The target was NADH dehydrogenase [ubiquinone] 1 alpha subcomplex assembly factor 3, from Micromonas.

Target sequence: MGAGGSSVIDTYTERGFVVGGVEHRGSVFLYQDMTLLWKVKDIAEVTQASLTAAHALRPPPDLLIVGCGARIGALPRETAEFFRDGETAVEVLDTPNAVATYNILVQEGRSVAAAMILPRTEG

Starting minibinder sequence: QLLSEERVDRIAEFLFRVHKIAREEFKIKGEYSIELTVKEGPKVPHINVKFDPDKPYTKEDFREAVLKNQ

Backbone model:
Amino acid sequence: MGAGGSSVIDTYTERGFVVGGVEHRGSVFLYQDMTLLWKVKDIAEVTQASLTAAHALRPPPDLLIVGCGARIGALPRETAEFFRDGETAVEVLDTPNAVATYNILVQEGRSVAAAMILPRTEG
Amino acid sequence: QLLSEERVDRIAEFLFRVHKIAREEFKIKGEYSIELTVKEGPKVPHINVKFDPDKPYTKEDFREAVLKNQ
Repeated sequence: MGAGGSSVIDTYTERGFVVGGVEHRGSVFLYQDMTLLWKVKDIAEVTQASLTAAHALRPPPDLLIVGCGARIGALPRETAEFFRDGETAVEVLDTPNAVATYNILVQEGRSVAAAMILPRTEG
Repeated sequence: QLLSEERVDRIAEFLFRVHKIAREEFKIKGEYSIELTVKEGPKVPHINVKFDPDKPYTKEDFREAVLKNQ
């Protein structure tokens, strides 16, 4: 087993995330020491295909945390159903709570990935 | 070279799987891009790879892309 160290999310703004001390402008997908820019800006845009990276992880993570933005929302039904039969459970939280939960799970050494939409506020 | 050989291999394998899933399972059309950052100690390589999921690529194609784009 190679090194499985995971970076925590240090902070975030409406414009981006700082992960492991590195700034990323936009929504992000996180697994271990990798950070991918993710072009999703709203929970309604989260399709099965938009989460292709999650399906490519090996070993599959036990859990995918989805930060759905500043306010709680739900995955489109089709997307949620895609994960139901797989090895990776999905937990959807507003992004502030998703960041906090992800960091706790990473620090506990849990098998987790995250897909974080910017916590854009209304207006 | 900013990444170790082992890390290059793992990223290439990941990208190969992304390509396979995009092409075979989701049938994504048009150019697909992956922009990623990997923390390698004090180094932070940034890799941007674009591909068409309808085209056949090998793992070596992705390995070369990782090496060229770091």

All structures and binding outcomes here were predicted by computer, not measured.

The first substitution, L36M, made the binder bind better in the prediction. Its Leu36, on the first strand, had rested against the target's own Leu36, and methionine kept that contact while also reaching target Met34. The longer, more flexible side chain probably fitted this hydrophobic patch better. Nearby, binder Thr37 gained a hydrogen bond to target His24, although binder Lys39 lost one to the backbone of target Gly20. This variant became the parent sequence.

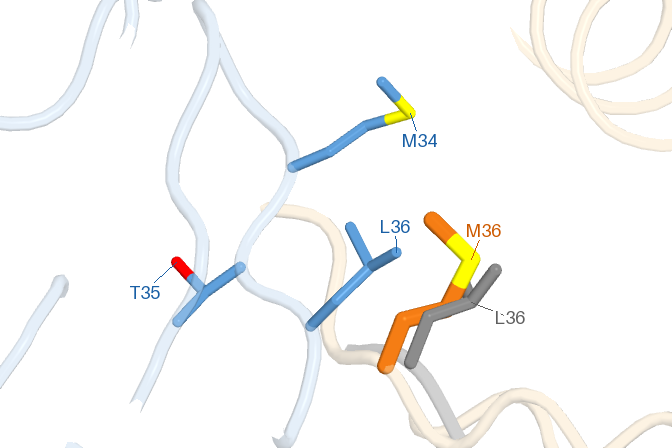
L36M beside target Met34, Thr35 and Leu36, with the old side chain in gray, the new one in orange and target residues in blue. Only one of the repeated predictions is pictured each time, with dashes for its possible hydrogen bonds; the discussion ignores those that don't recur across predictions.

With I28L and M36V, the complex was predicted to form less readily, and neither was kept. Leu28, in a binder loop, still touched target Ala49, and Val36 still met target Met34 and Leu36. However, binder Thr37 lost its hydrogen bond to target His24, and binder Lys39 its backbone pairing with target Asp33. A short, branched valine may have shifted the strand, though the loop substitution could also have contributed.

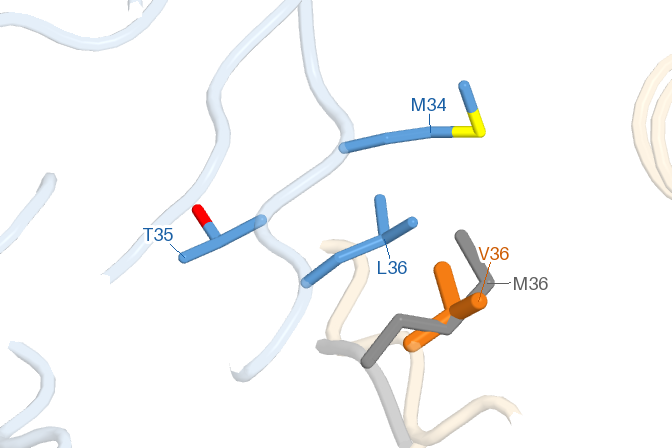
M36V with target Met34, Thr35 and Leu36.

The variant carrying F14M, I21A, E25Y and F26L, all on the first helix, was modelled as far less able to bind. Binder Phe14 had nestled among target Met34, Leu36, Ala53, Ala56 and Leu57, whereas methionine reached only Met34. The binder's Ala21 and Leu26 also covered less of the neighboring target helix. Its new Tyr25 found target Phe82, apparently too little to offset so much lost hydrophobic packing.

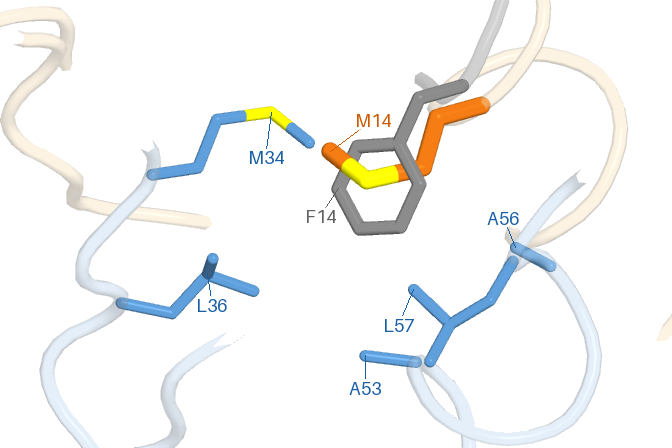
F14M among target Met34, Leu36, Ala53, Ala56 and Leu57.

The binder with I11L roughly matched the parent sequence in predicted binding. Leucine gave this first-helix position a contact with target Met34 that isoleucine had lacked, but binder Arg10 lost its salt bridge to target Asp33. The gain and loss may have cancelled, and Ile11 stayed.

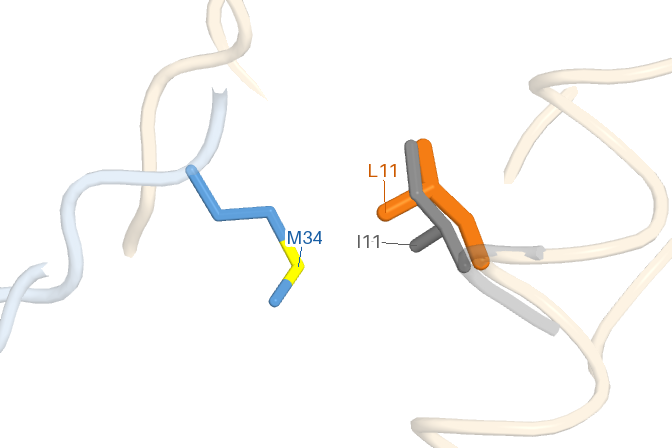
I11L next to target Met34.

Versus the parent sequence, F14Y with M36Y was predicted to bind far worse. The variant could not be placed reliably on the target, so its contacts were unknown. Both original side chains had leaned on target Met34 and Leu36, and putting larger, hydroxyl-bearing residues on the same nonpolar patch plausibly crowded it.

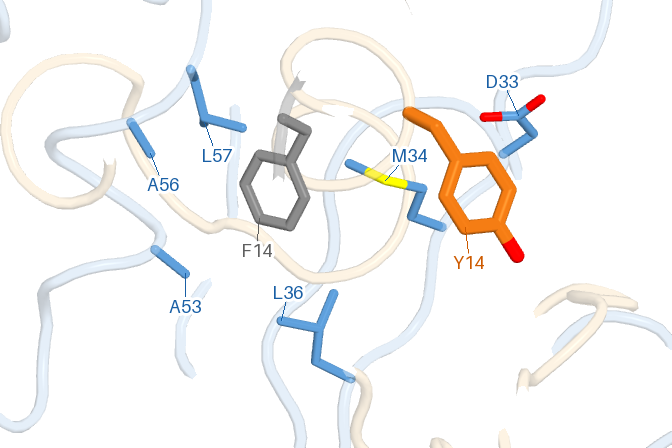
F14Y, with the variant laid onto the earlier design's pose, near target Met34, Leu36, Ala53, Ala56 and Leu57.

A variant combining R7P, I11H, I34L and E35D was expected to bind more weakly than the parent sequence. Proline removed the salt bridge from binder Arg7 to target Asp33 and, lacking a backbone NH, may have unsettled the helix. Binder His11 did hydrogen-bond to Asp33 and touch target Met34. On the binder's strand, Leu34 only grazed target Leu36, where isoleucine had packed, while Asp35 preserved the backbone pairing with target Leu37.

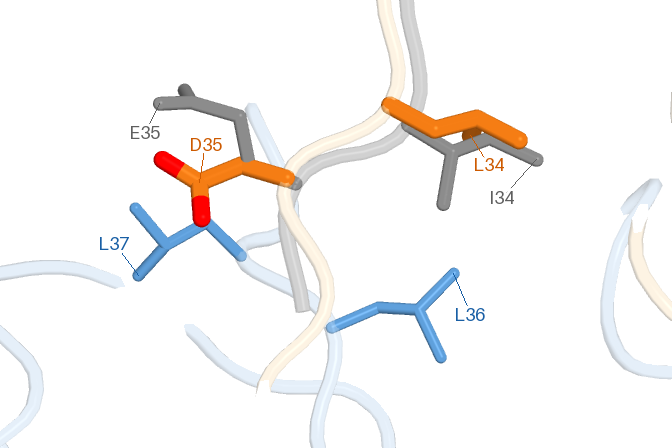
E35D and I34L alongside target Leu36 and Leu37.

On its own, F26V made predicted binding worse. Binder Phe26, at the end of the first helix, had spanned target Gln48, Ala49, Thr52 and Phe82, but valine reached only Gln48 and Ala49. The binder's Arg10 and Val38 also lost their contacts with target Asp33. This suggested that the surface facing position 26 needed a broad side chain to cover it.

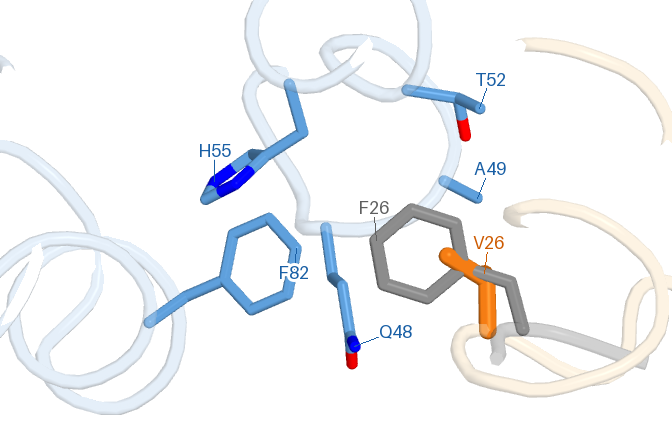
F26V with target Gln48, Ala49, Thr52, His55 and Phe82.

Upon K39Q and E64Q, the modelled complex formed more readily. Gln39, in the loop after the binder's first strand, kept lysine's backbone hydrogen bond with target Asp33 and added packing against target Met1. Position 64, on the second helix, made no lasting target contact before or after. The new packing offered the more visible explanation, but the substitutions were not tested separately. Both entered the parent sequence.

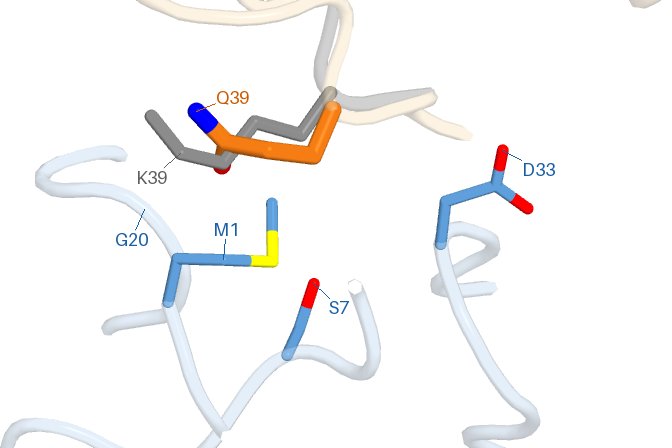
K39Q near target Met1, Ser7, Gly20 and Asp33.

Together, F14G, V18D, S33P and V38L were predicted to leave the binder far less able to bind, and no trustworthy bound arrangement emerged. Chemistry suggested several causes. Glycine deleted the ring at position 14, aspartate put a charge where valine had skirted target Thr52, Ala53 and Ala56, and proline could have distorted the first strand. What leucine did to binder Val38's contact with target Asp33 was unknown.

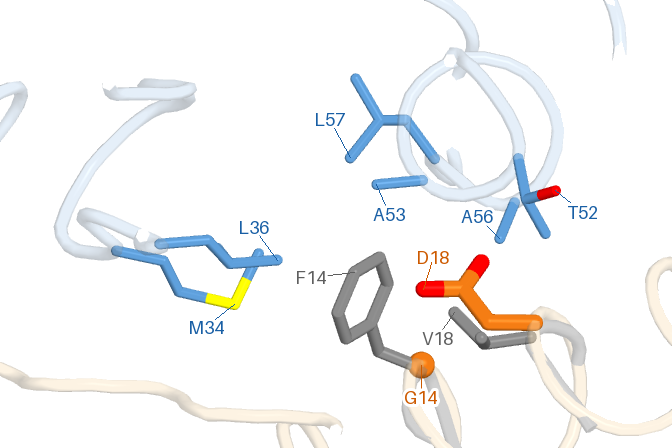
F14G and V18D, with the variant laid onto the earlier design's pose, near target Met34, Leu36, Thr52, Ala53, Ala56 and Leu57.

The binder with R7T, S33E, P42G and K50V outbound the parent sequence in the prediction, and all four were carried forward. Its Thr7 gave up arginine's salt bridge to target Asp33, its Glu33 only brushed target Lys39, as serine had, and positions 42 and 50 remained without steady target contacts. Elsewhere, binder Ile11 settled against target Met34 and binder Gln39 gained a hydrogen bond to target Ser7. A small adjustment in fit may have helped, since the substituted residues' own contacts did not explain the gain.

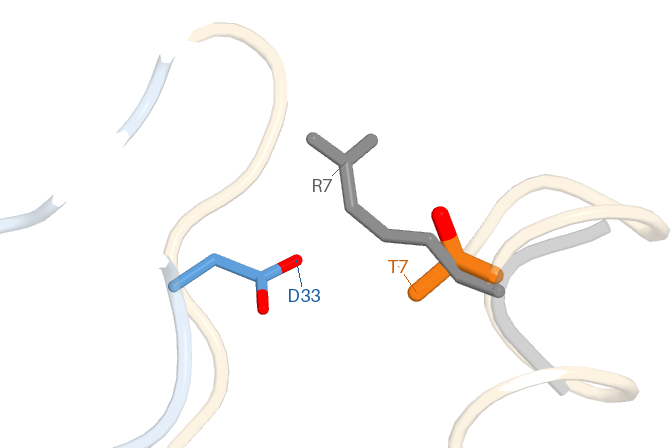
R7T beside target Asp33.

Against this new parent sequence, E35P was computed to bind worse. Proline was still modelled with glutamate's packing and a backbone hydrogen bond to target Leu37, but binder Gln39 came away from target Met1, and binder Val44 from target Gly20. Proline restricts the backbone and cannot donate a hydrogen bond, so it may have strained the strand.

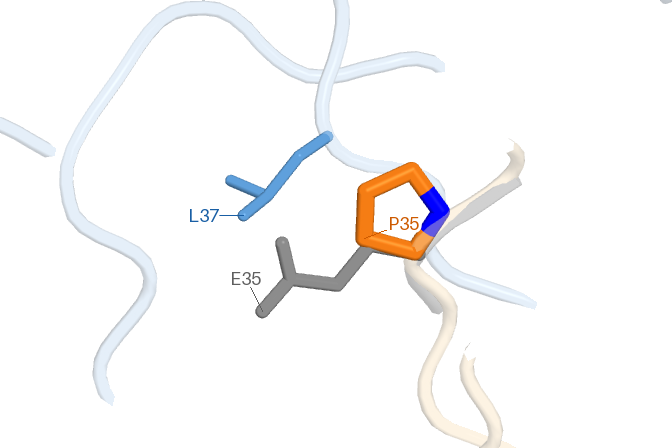
E35P next to target Leu37.

The E25D variant was expected to bind about as tightly as the parent sequence, and was not adopted. Glu25, late in the binder's first helix, had only skimmed target Phe82, and the shorter aspartate made no consistent contact. There was seemingly little to lose.

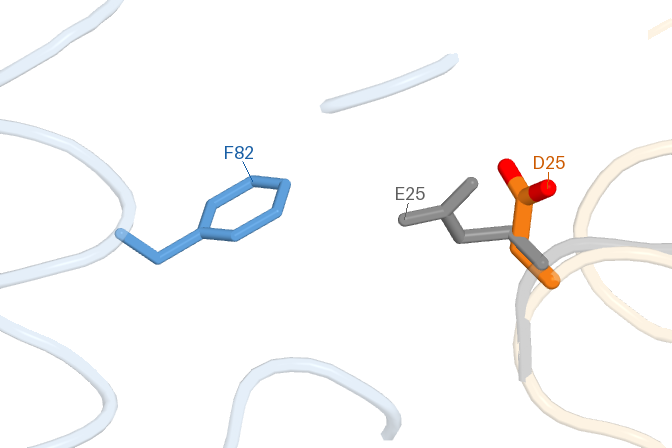
E25D with target Phe82.

Introducing F26R and Y32D made the binder's predicted binding worse. Arginine held none of the ring's contacts with target Gln48, Ala49, Thr52, His55 and Phe82. On the first strand, aspartate lost tyrosine's glancing contact with target Thr52. Both swaps traded an aromatic ring for a charge, though the lost packing pointed more toward position 26.

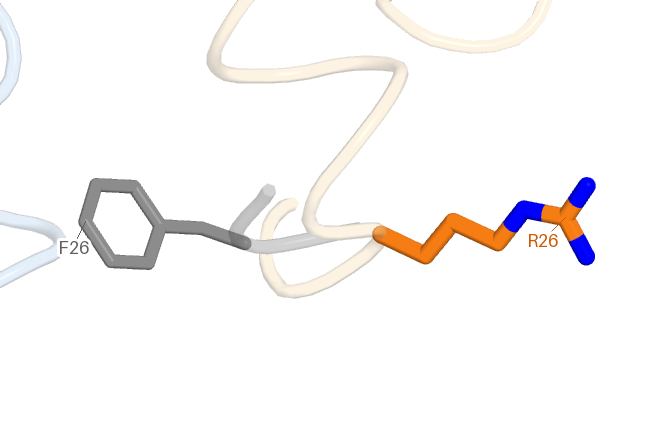
F26R, with the old binder laid onto the new pose and no target residue close enough to draw.

After R10M, R17I, I21Q and I34Q, the complex was predicted to form far less readily. Binder Met10 touched target Met34 in place of a salt bridge to Asp33. Binder Ile17 stayed against target Ala56 and Arg58 but lost arginine's hydrogen bond to the Ala56 backbone. The glutamines at 21 and 34 bonded to the backbones of target His55 and Leu37, respectively, yet position 21 lost its packing against target Thr52 and Ala56. The new hydrogen bonds apparently could not replace the original mix of charge and hydrophobic fit.

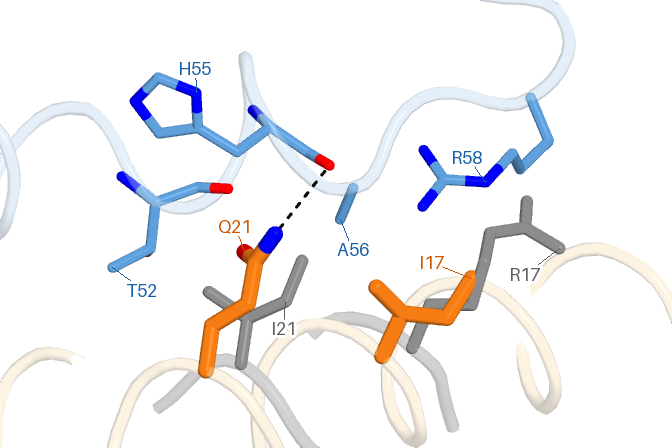
R17I and I21Q facing target Thr52, His55, Ala56 and Arg58.

The variant with F14Y and F26W was modelled as less able to bind. Binder Tyr14 hydrogen-bonded to the backbone of target Ala53 but lost contact with target Leu36. Binder Trp26 kept most of phenylalanine's contacts, exchanging packing against target Thr52 for a hydrogen bond. Both variants containing F14Y had thus fared poorly, consistent with a pocket that preferred a plain nonpolar ring, although neither isolated that substitution.

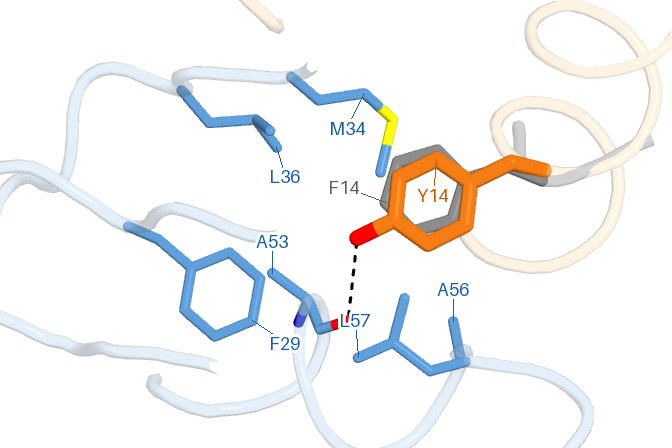
F14Y among target Phe29, Met34, Leu36, Ala53, Ala56 and Leu57.

The binder with V18I, I34K, E35K and M36Y fell far short of the parent sequence in predicted binding. Its Ile18 made fuller contact with target Thr52, Ala53 and Ala56, and its Lys35 kept the backbone pairing with target Leu37. But binder Lys34 left target Leu36, and binder Tyr36 lost target Met34. The strand's hydrophobic face probably tolerated the added charge and rigid bulk poorly.

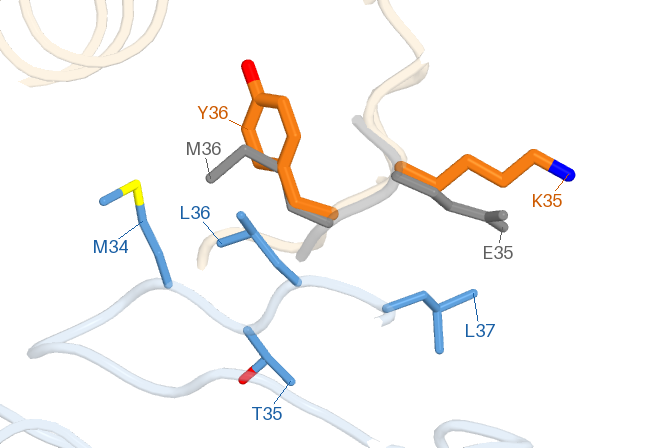
E35K and M36Y along target Met34, Thr35, Leu36 and Leu37.

Compared with the parent sequence, Q39E was predicted to bind about equally well. Glutamate, close to glutamine in shape, retained the packing against target Met1, the hydrogen bond to Ser7 and the backbone pairing with Asp33. Binder Phe26 slipped from target Thr52 and Phe82 without evident cost. A negative charge seemed acceptable at position 39, but glutamine stayed.

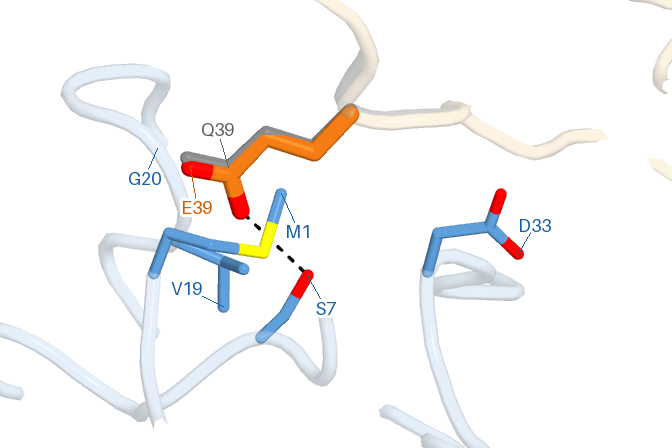
Q39E near target Met1, Ser7, Val19, Gly20 and Asp33.

The variant pairing F26L with Q39W was expected to bind more weakly than the parent sequence. Binder Leu26 held target Gln48 and Thr52 but no longer reached Ala49, His55 or Phe82. Binder Trp39 kept its contacts with target Met1 and Asp33 but lost the hydrogen bond to Ser7. Either loss could have mattered, and the first echoed F26V.

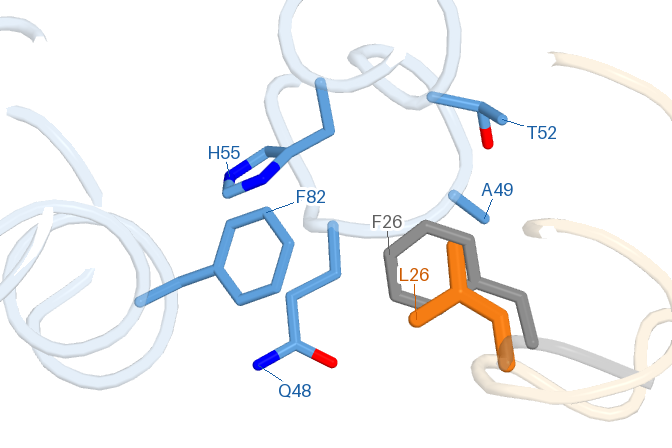
F26L with target Gln48, Ala49, Thr52, His55 and Phe82.

E25K made no appreciable difference to predicted binding and was not kept. Lysine lay against target Phe82, which glutamate had scarcely reached. Taken with E25D, this suggested that neither charge nor length mattered much at this edge of the interface.

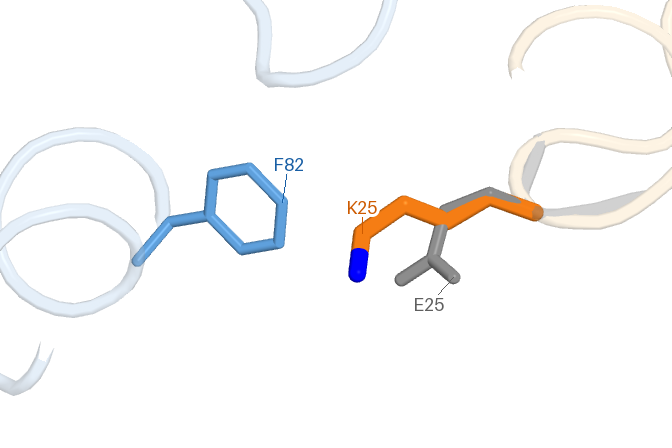
E25K beside target Phe82.

The best design overall carried R7T, S33E, L36M, K39Q, P42G, K50V and E64Q. It was predicted to bind far better than the starting minibinder, with a confidently modelled interface.

Final sequence: QLLSEETVDRIAEFLFRVHKIAREEFKIKGEYEIEMTVQEGGKVPHINVVFDPDKPYTKEDFRQAVLKNQ

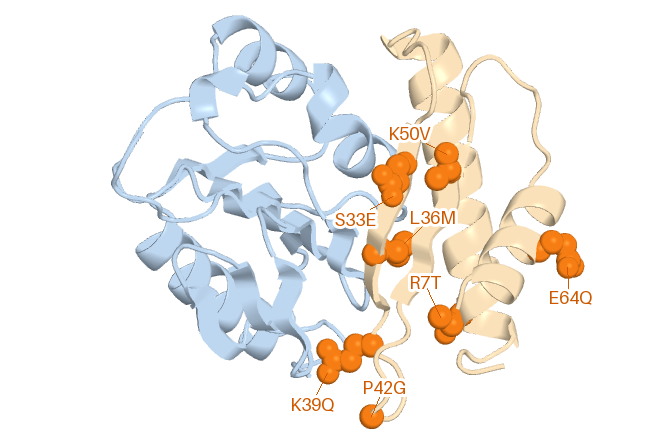
The whole final complex, with the target in pale blue, the binder in pale orange and side chains that differ from the start as orange spheres.

The predictions favored a binder that covered the target's hydrophobic surface with a helix and a strand. On the helix, that meant phenylalanine at 14, in the pocket formed by target Met34, Leu36, Ala53, Ala56 and Leu57, and another at 26, stretching from target Gln48 to Phe82. Binder Ile11 and Ile21 added nonpolar packing. On the strand, they favored isoleucine at 34 against target Leu36 and a flexible methionine at 36 that also reached target Met34.

Polar contacts framed this core. Binder positions 35, 37 and 39 paired their backbones with target Leu37, Thr35 and Asp33, and either glutamine or glutamate at 39 could also bond to target Ser7. Binder Arg10 formed a salt bridge with target Asp33, while the binder's Arg17 and Thr37 hydrogen-bonded to the target's Ala56 backbone and His24, respectively. Binder position 25 accepted either charge.

The predictions most directly disfavored shrinking binder Phe26 to valine and putting proline at 35. Variants with several substitutions also argued, less conclusively, against smaller residues at 14 or 21, tyrosine at 14 or 36, and polar or charged side chains at 21, 26 or 34. Extra hydrogen bonds generally did not rescue predicted binding when they came at the expense of hydrophobic packing.